Researcher: The target is a GGDEF domain-containing protein from an unclassified Salinibacterium, possibly just one domain of it.

Target sequence: MTAVKTADPCISTEAISGGGALIRVDLTEIESKKAARQKLEAITAKAESLSARNANLRHLVVLLHGARLPESDLMPLAGRIAQSLHQHLETTRGAYVAVTALVDSPPVPPELLHERLLKLARCAPGMDPAVALSTQEIVGEEITQASVDEIV

Starting minibinder: SSRRPKISNFVKNEELLKEVKEVLLQGEPILSKVFKEIFGGNKEEIEKYLEKAKEEGYSENALRFIRIFLRSRELEE

Predicted structure:
């Protein structure tokens, strides 16, 4: 039996009820922007698979966990991957999926994150289909509100 | 996103910006297209676009969005 290399242990996916999905990216061992970018570019196939499995997918969240890099390095990368994934899904699949990249700094309780994701998944995609946020920005407000604040 | 201009660059009145937030929270994919068509427009251009949007059956939320920009231009005169 030939083993098929099918998973990067640093990347996991989860369906969120209804119209959402989560890609979690573990950056704990990543020490450079180049390595972080390369890891993030690898999630495109995961995003395609999630979109293919759920025709109602409207919100994709990419959580960047455990990074050693400063937020000033990560936020531009997060914004770039959010834009890239949104455009990719629209171009290749005709799917309009809002992409939110969350930089997990500071960490939030898992129950709070789950609550935020569930509420987001019930929403229609907003005007800005590609946004980068920190988890600090969603402690006191919903993801949709934080996303709106980024474009106003 | 660094590529998308912020709405506050084109709507300066604080009460109108609160209305923008209400529109965006209801959310709707057409709003991105609407913004791209009207953000730099003058009053007359936005009025023309509003009439076209009404004829094409845009939602009340989308029409409200257009009217906010129109009102913003009226306040600048």

Modeller: All structures and binding outcomes here are computed predictions rather than measurements.

Researcher: Is the binder edit G27K positive, negative or null for predicted affinity?

Modeller: Negative, most likely. The binder's loop residue Gly27 only grazes the target's Pro125 and Gly126. With lysine there, the complex has no reliable modelled arrangement, so the cause is unclear.

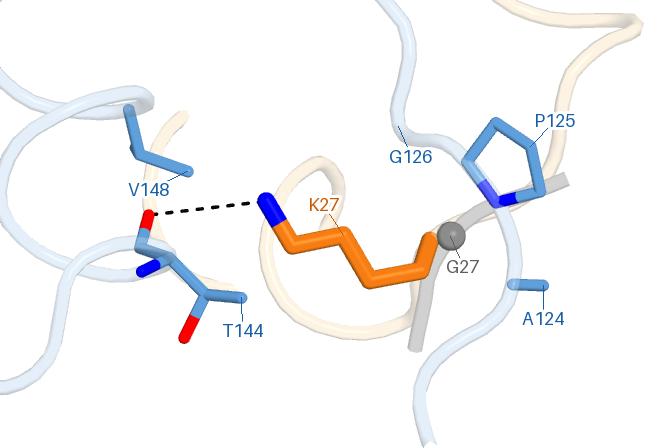
G27K near target Pro125 and Gly126, with the old side chain gray, the new one orange and target residues blue. Dashes in these pictures mark polar contacts in a single prediction; the text counts only contacts that most of the models share.

Researcher: Would you class G27Q as affinity-enhancing, affinity-reducing or neutral?

Modeller: Strongly enhancing, by prediction. Where glycine hardly touched, glutamine rests against the target's Cys123, Gly126 and Thr144 and hydrogen-bonds to the Gly126 backbone. The binder's Leu25 loses target Thr144, but its Pro29 gains Pro125 and its Ser32 bonds to the Met127 backbone. A neutral amide seems well suited to this loop's exposed backbone. This becomes the working design.

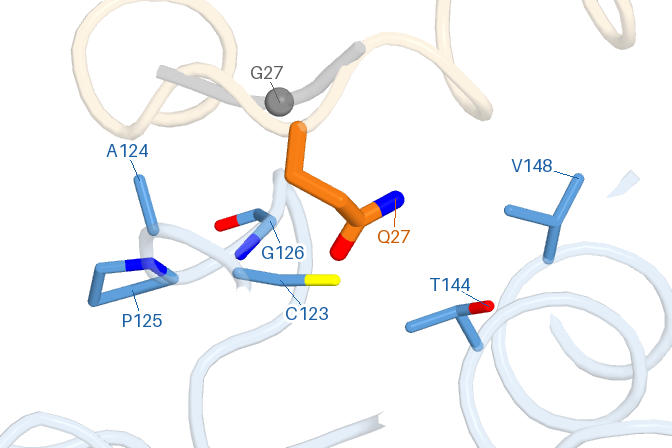
G27Q beside target Cys123, Gly126 and Thr144.

Researcher: What is the net effect of adding I7T?

Modeller: A large predicted loss in binding. The binder's loop residue Ile7 lies against target Met127 and forms a backbone hydrogen bond with Ile151. Threonine leaves the docking uncertain, perhaps because it is smaller and more polar.

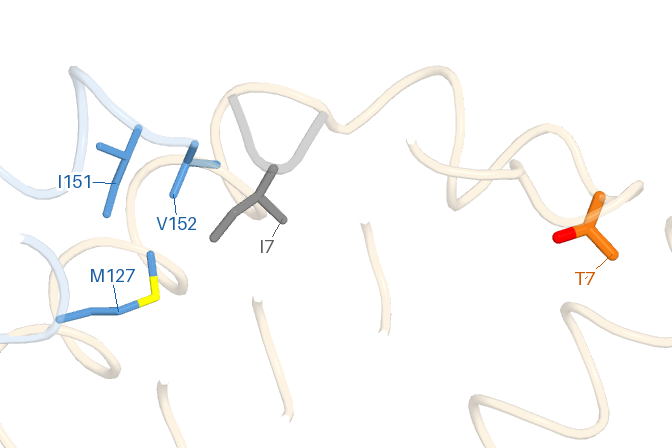
I7T overlaid on the earlier pose, near target Met127 and Ile151.

Researcher: Summarise the binding consequence of S1V.

Modeller: Enhanced binding is expected. Ser1, at the binder's N-terminus, only brushes target Glu150. Valine contacts the target's Met75, and its backbone hydrogen-bonds to Glu150 and to the backbone of Ala132, in a strand. The binder's Arg3 and Arg4 also gain contacts with Gln83 and Met127, respectively. A small hydrophobic anchor may hold the tail down. Val1 joins the working design.

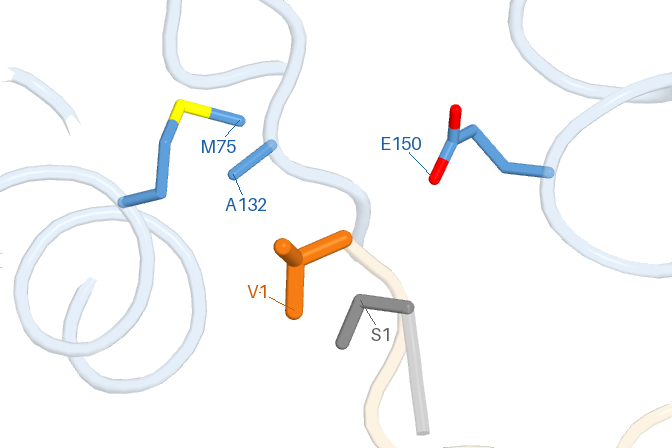
S1V near target Met75, Ala132 and Glu150, with the old binder overlaid on the new pose.

Researcher: Gain, loss or no change from L31Y with S32D?

Modeller: Essentially no predicted change. In the binder's second helix, Tyr31 meets target Met127 as leucine did. Asp32 loses serine's hydrogen bond to the Met127 backbone and only skims the surface, while the binder's Lys6 gains contact with target Ile151. The effects may be small or may cancel. Neither edit is kept.

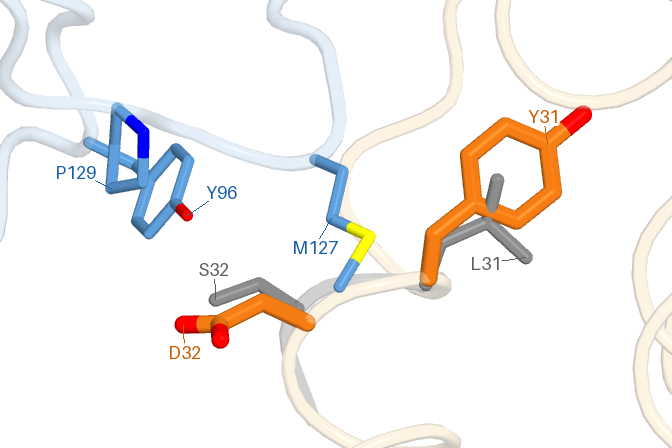
L31Y and S32D near target Tyr96, Met127 and Pro129.

Researcher: How do you rate V1F with K21L for affinity?

Modeller: Very negative, most likely, with no dependable binding mode. Phenylalanine may crowd valine's place by target Met75. Leucine cannot make the salt bridge from Lys21, in the binder's first helix, to target Asp149. Either edit could be responsible.

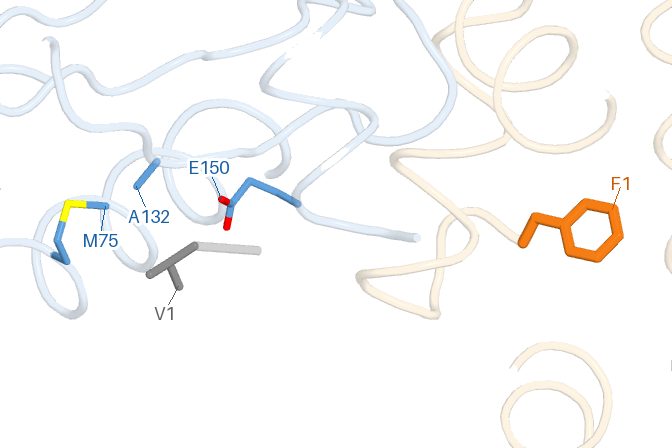
V1F overlaid on the earlier pose, near target Met75, Ala132 and Glu150.

Researcher: How would you classify V1I with I7D?

Modeller: Sharply affinity-reducing in the prediction, which finds no convincing complex. Isoleucine only modestly enlarges the binder's Val1, whereas aspartate puts a charge where its Ile7 met hydrophobic target Met127. I suspect I7D, given the threonine result, but the pair cannot separate them.

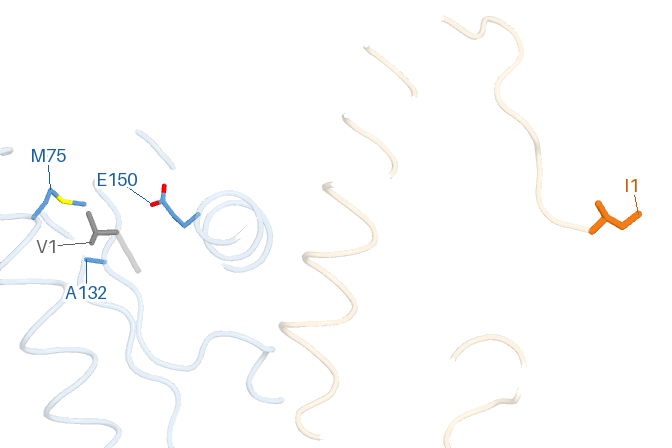
V1I overlaid on the earlier pose, near target Met75, Ala132 and Glu150.

Researcher: What is the net effect of I7L on the working design?

Modeller: A large expected loss. Leucine matches isoleucine in size and hydrophobicity, yet the binder's placement becomes uncertain. Isoleucine's branching near the backbone may favor the extended shape that pairs with target Ile151. Threonine shares that branching, so nonpolar bulk probably matters too.

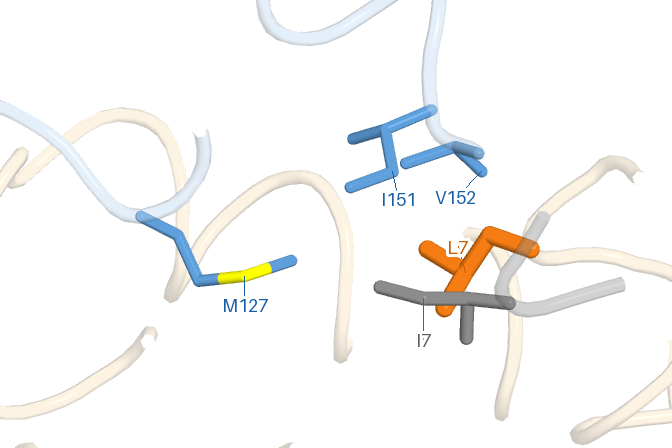
I7L overlaid on the earlier pose, near target Met127 and Ile151.

Researcher: What is the binding consequence of R3Y with R4V?

Modeller: Enhanced binding, as modelled. In the binder's tail, Tyr3 keeps arginine's contacts with the target's helical Gly79 and Gln83 and adds Arg80. Val4 still touches target Asp128 and Ile151, but gives up Met127 and the Asp128 salt bridge. The binder's Lys6 gains Ile151, while its Ser8 loses its hydrogen bonds to Val152. A ring may suit the flat patch over Gly79, though neither edit can take sole credit. Both enter the working design.

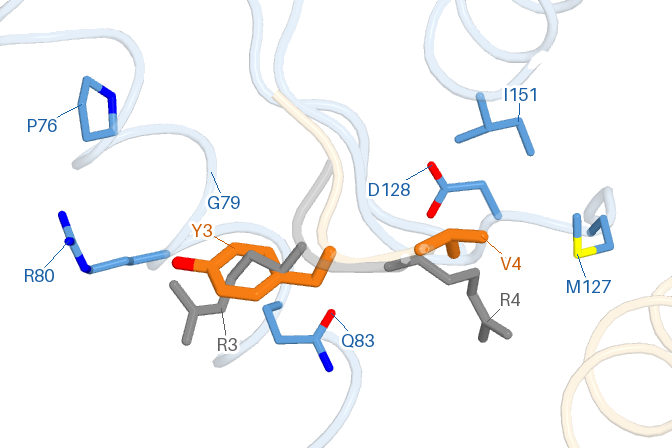
R3Y and R4V near target Gly79, Arg80, Gln83, Asp128 and Ile151.

Researcher: Gain, loss or no change from Q27R?

Modeller: A large predicted loss. Arginine hydrogen-bonds to the target's Ala124 backbone instead of Gly126 and loses Cys123. The binder's Glu28 and Ser32 also lose their bonds to the backbone of target Pro125 and Met127, despite some new contacts at Val148 and Val152. Together with the lysine result, this suggests that long, positive side chains fit this loop poorly.

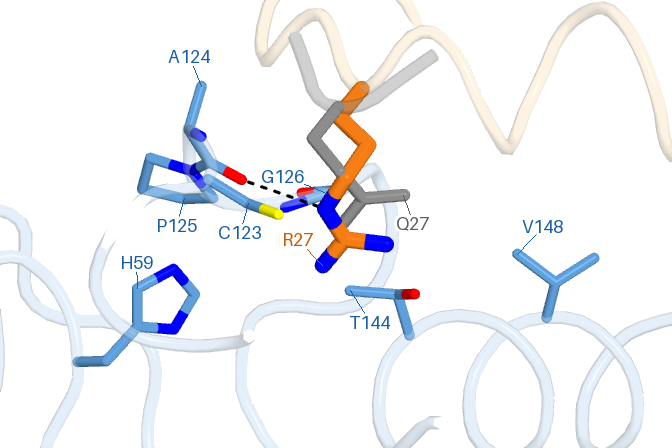
Q27R beside target Cys123, Ala124, Pro125 and Gly126.

Researcher: Is K21F with P29F positive, negative or null?

Modeller: Strongly negative, most likely, and the docking is unresolved. The binder's Lys21 can no longer pair with target Asp149, and a bulky ring replaces Pro29, which sits against target Tyr96 and Pro125 from the second helix. Both changes could contribute.

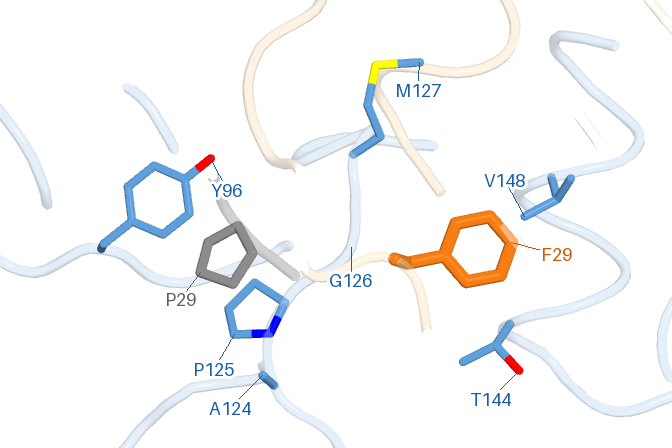
P29F overlaid on the earlier pose, near target Tyr96 and Pro125.

Researcher: Is L24Q enhancing, reducing or neutral?

Modeller: Predicted to reduce affinity greatly. Leu24, in the binder's first helix, nestles among the target's Met127, Val148 and Ile151. Glutamine yields no trustworthy arrangement, plausibly because these nonpolar side chains offer its amide no good partner.

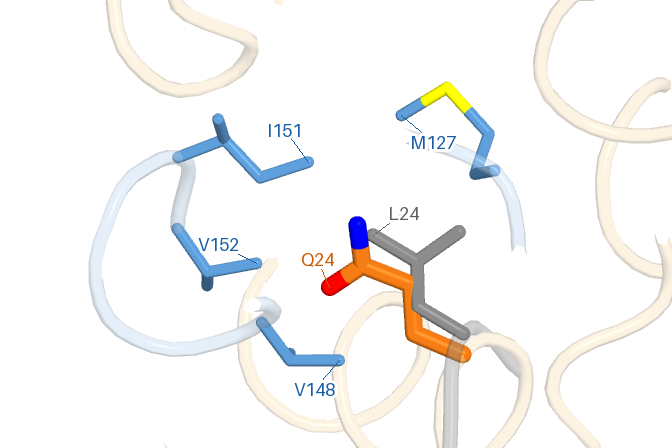
L24Q overlaid on the earlier pose, near target Met127, Val148 and Ile151.

Researcher: What is the net effect of K6L with L25H?

Modeller: A large computed loss, with no settled placement. The binder's Lys6 hydrogen-bonds to the target's Glu150 backbone and touches Ile151, while its Leu25 lies against Gln145 and Val148. Leucine has no side-chain donor and histidine is more polar, but I cannot divide the blame.

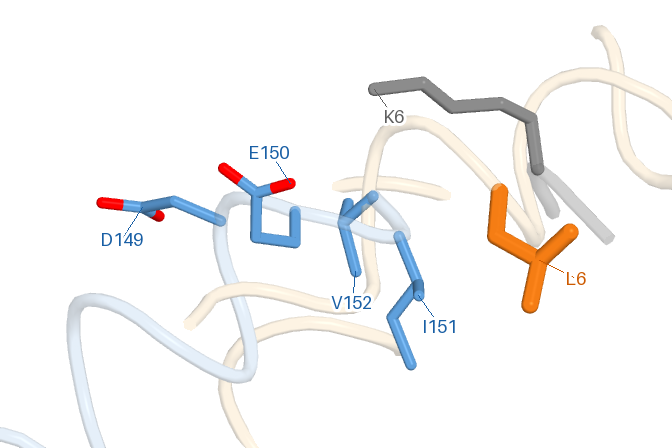
K6L overlaid on the earlier pose, near target Glu150 and Ile151.

Researcher: Summarise the consequence of K21R with Q27L.

Modeller: Much reduced binding is expected, and the complex is poorly defined. Arginine retains the charge that the binder's Lys21 offers target Asp149, whereas leucine lacks the amide that seems to suit target Gly126. That makes Q27L the likelier cause, though it is not isolated.

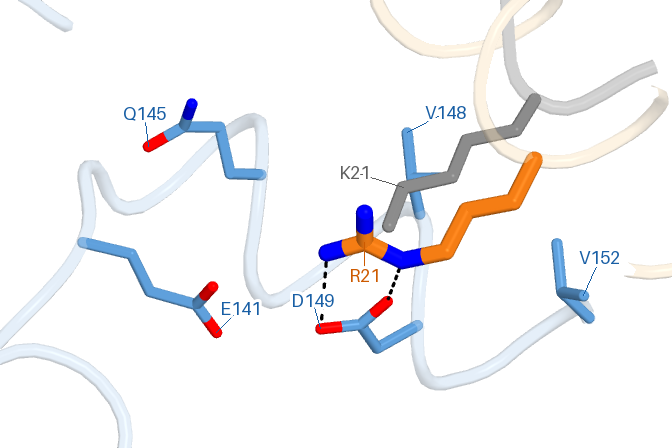
K21R near target Gln145, Val148 and Asp149.

Researcher: Gain, loss or no change from P29Y?

Modeller: A predicted loss. Tyrosine keeps proline's contact with target Tyr96 but not Pro125, and the binder's Glu28 and Ser32 lose their hydrogen bonds to the target loop. Compact, rigid proline probably positions its neighbors better than an aromatic residue does.

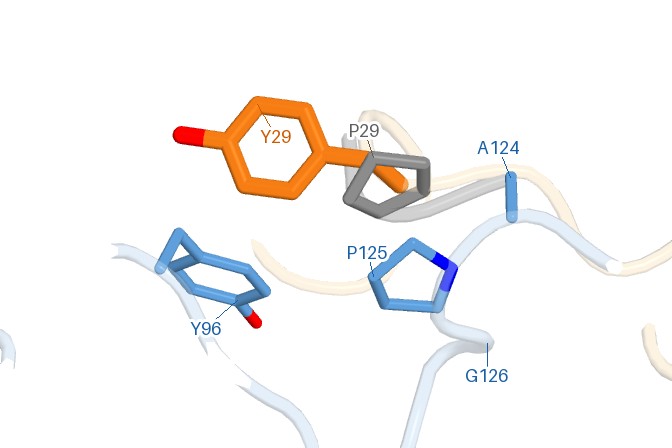
P29Y near target Tyr96 and Pro125.

Researcher: How do you rate L31V?

Modeller: Very negative, most likely. The binder's Leu31 presses on target Met127, which the shorter valine scarcely reaches. Its Gln27 also loses packing with target Cys123 and Gly126, and its Glu28 loses the Pro125 bond, although Leu17 gains Val152. Since tyrosine kept the methionine contact, reach appears important.

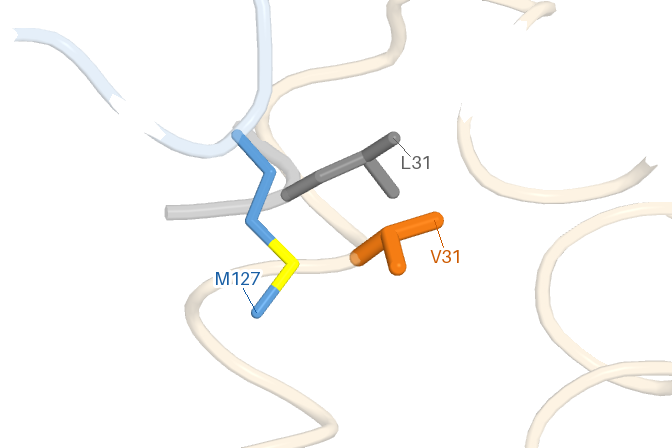
L31V beside target Met127.

Researcher: How would you classify V1S with V4R?

Modeller: Strongly affinity-reducing, by prediction. Ser1 makes no lasting contact, forfeiting valine's hold on target Met75, Gly79, Ala132 and Glu150. Arg4 regains the salt bridge to target Asp128 but loses Ile151, and the binder's Tyr3, Gln27 and Glu28 shed contacts too. The earlier gain from S1V suggests that losing Val1 explains at least part of this.

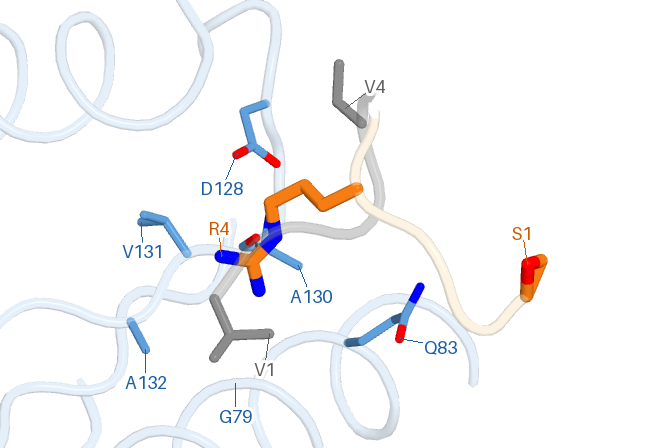
V1S and V4R near target Gly79, Asp128 and Ala132, with the old binder overlaid on the new pose.

Researcher: Which design is best overall?

Modeller: The one carrying S1V, R3Y, R4V and G27Q. It is predicted to bind far better than the start, with a confidently modelled interface.

Final sequence: VSYVPKISNFVKNEELLKEVKEVLLQQEPILSKVFKEIFGGNKEEIEKYLEKAKEEGYSENALRFIRIFLRSRELEE

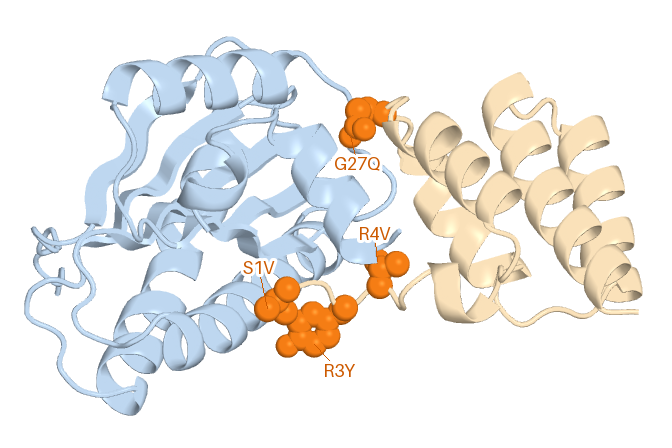
The final complex, with the target pale blue, the binder pale orange and side chains changed from the start as orange spheres.

Researcher: What does this target want from a binder?

Modeller: The predictions favor hydrophobic cover for the target's Met127, Val148 and Ile151, centered on the binder's Leu24, with Leu31 and Phe35 also on the methionine. Along the target loop from Cys123 to Met127, they favor a neutral hydrogen-bonding side chain at binder position 27 and proline at 29.

In the binder's tail, they favor valine at 1 against target Met75, Tyr3 and Val4 as a pair, and isoleucine at 7. The binder's Lys6, Leu25 and Lys21, which bridges to target Asp149, seem worth keeping, although they changed only in paired edits.

The predictions argue against positive charge at binder position 27, a polar residue at 24, an aromatic ring at 29, a shorter side chain at 31, and even a conservative swap at 7.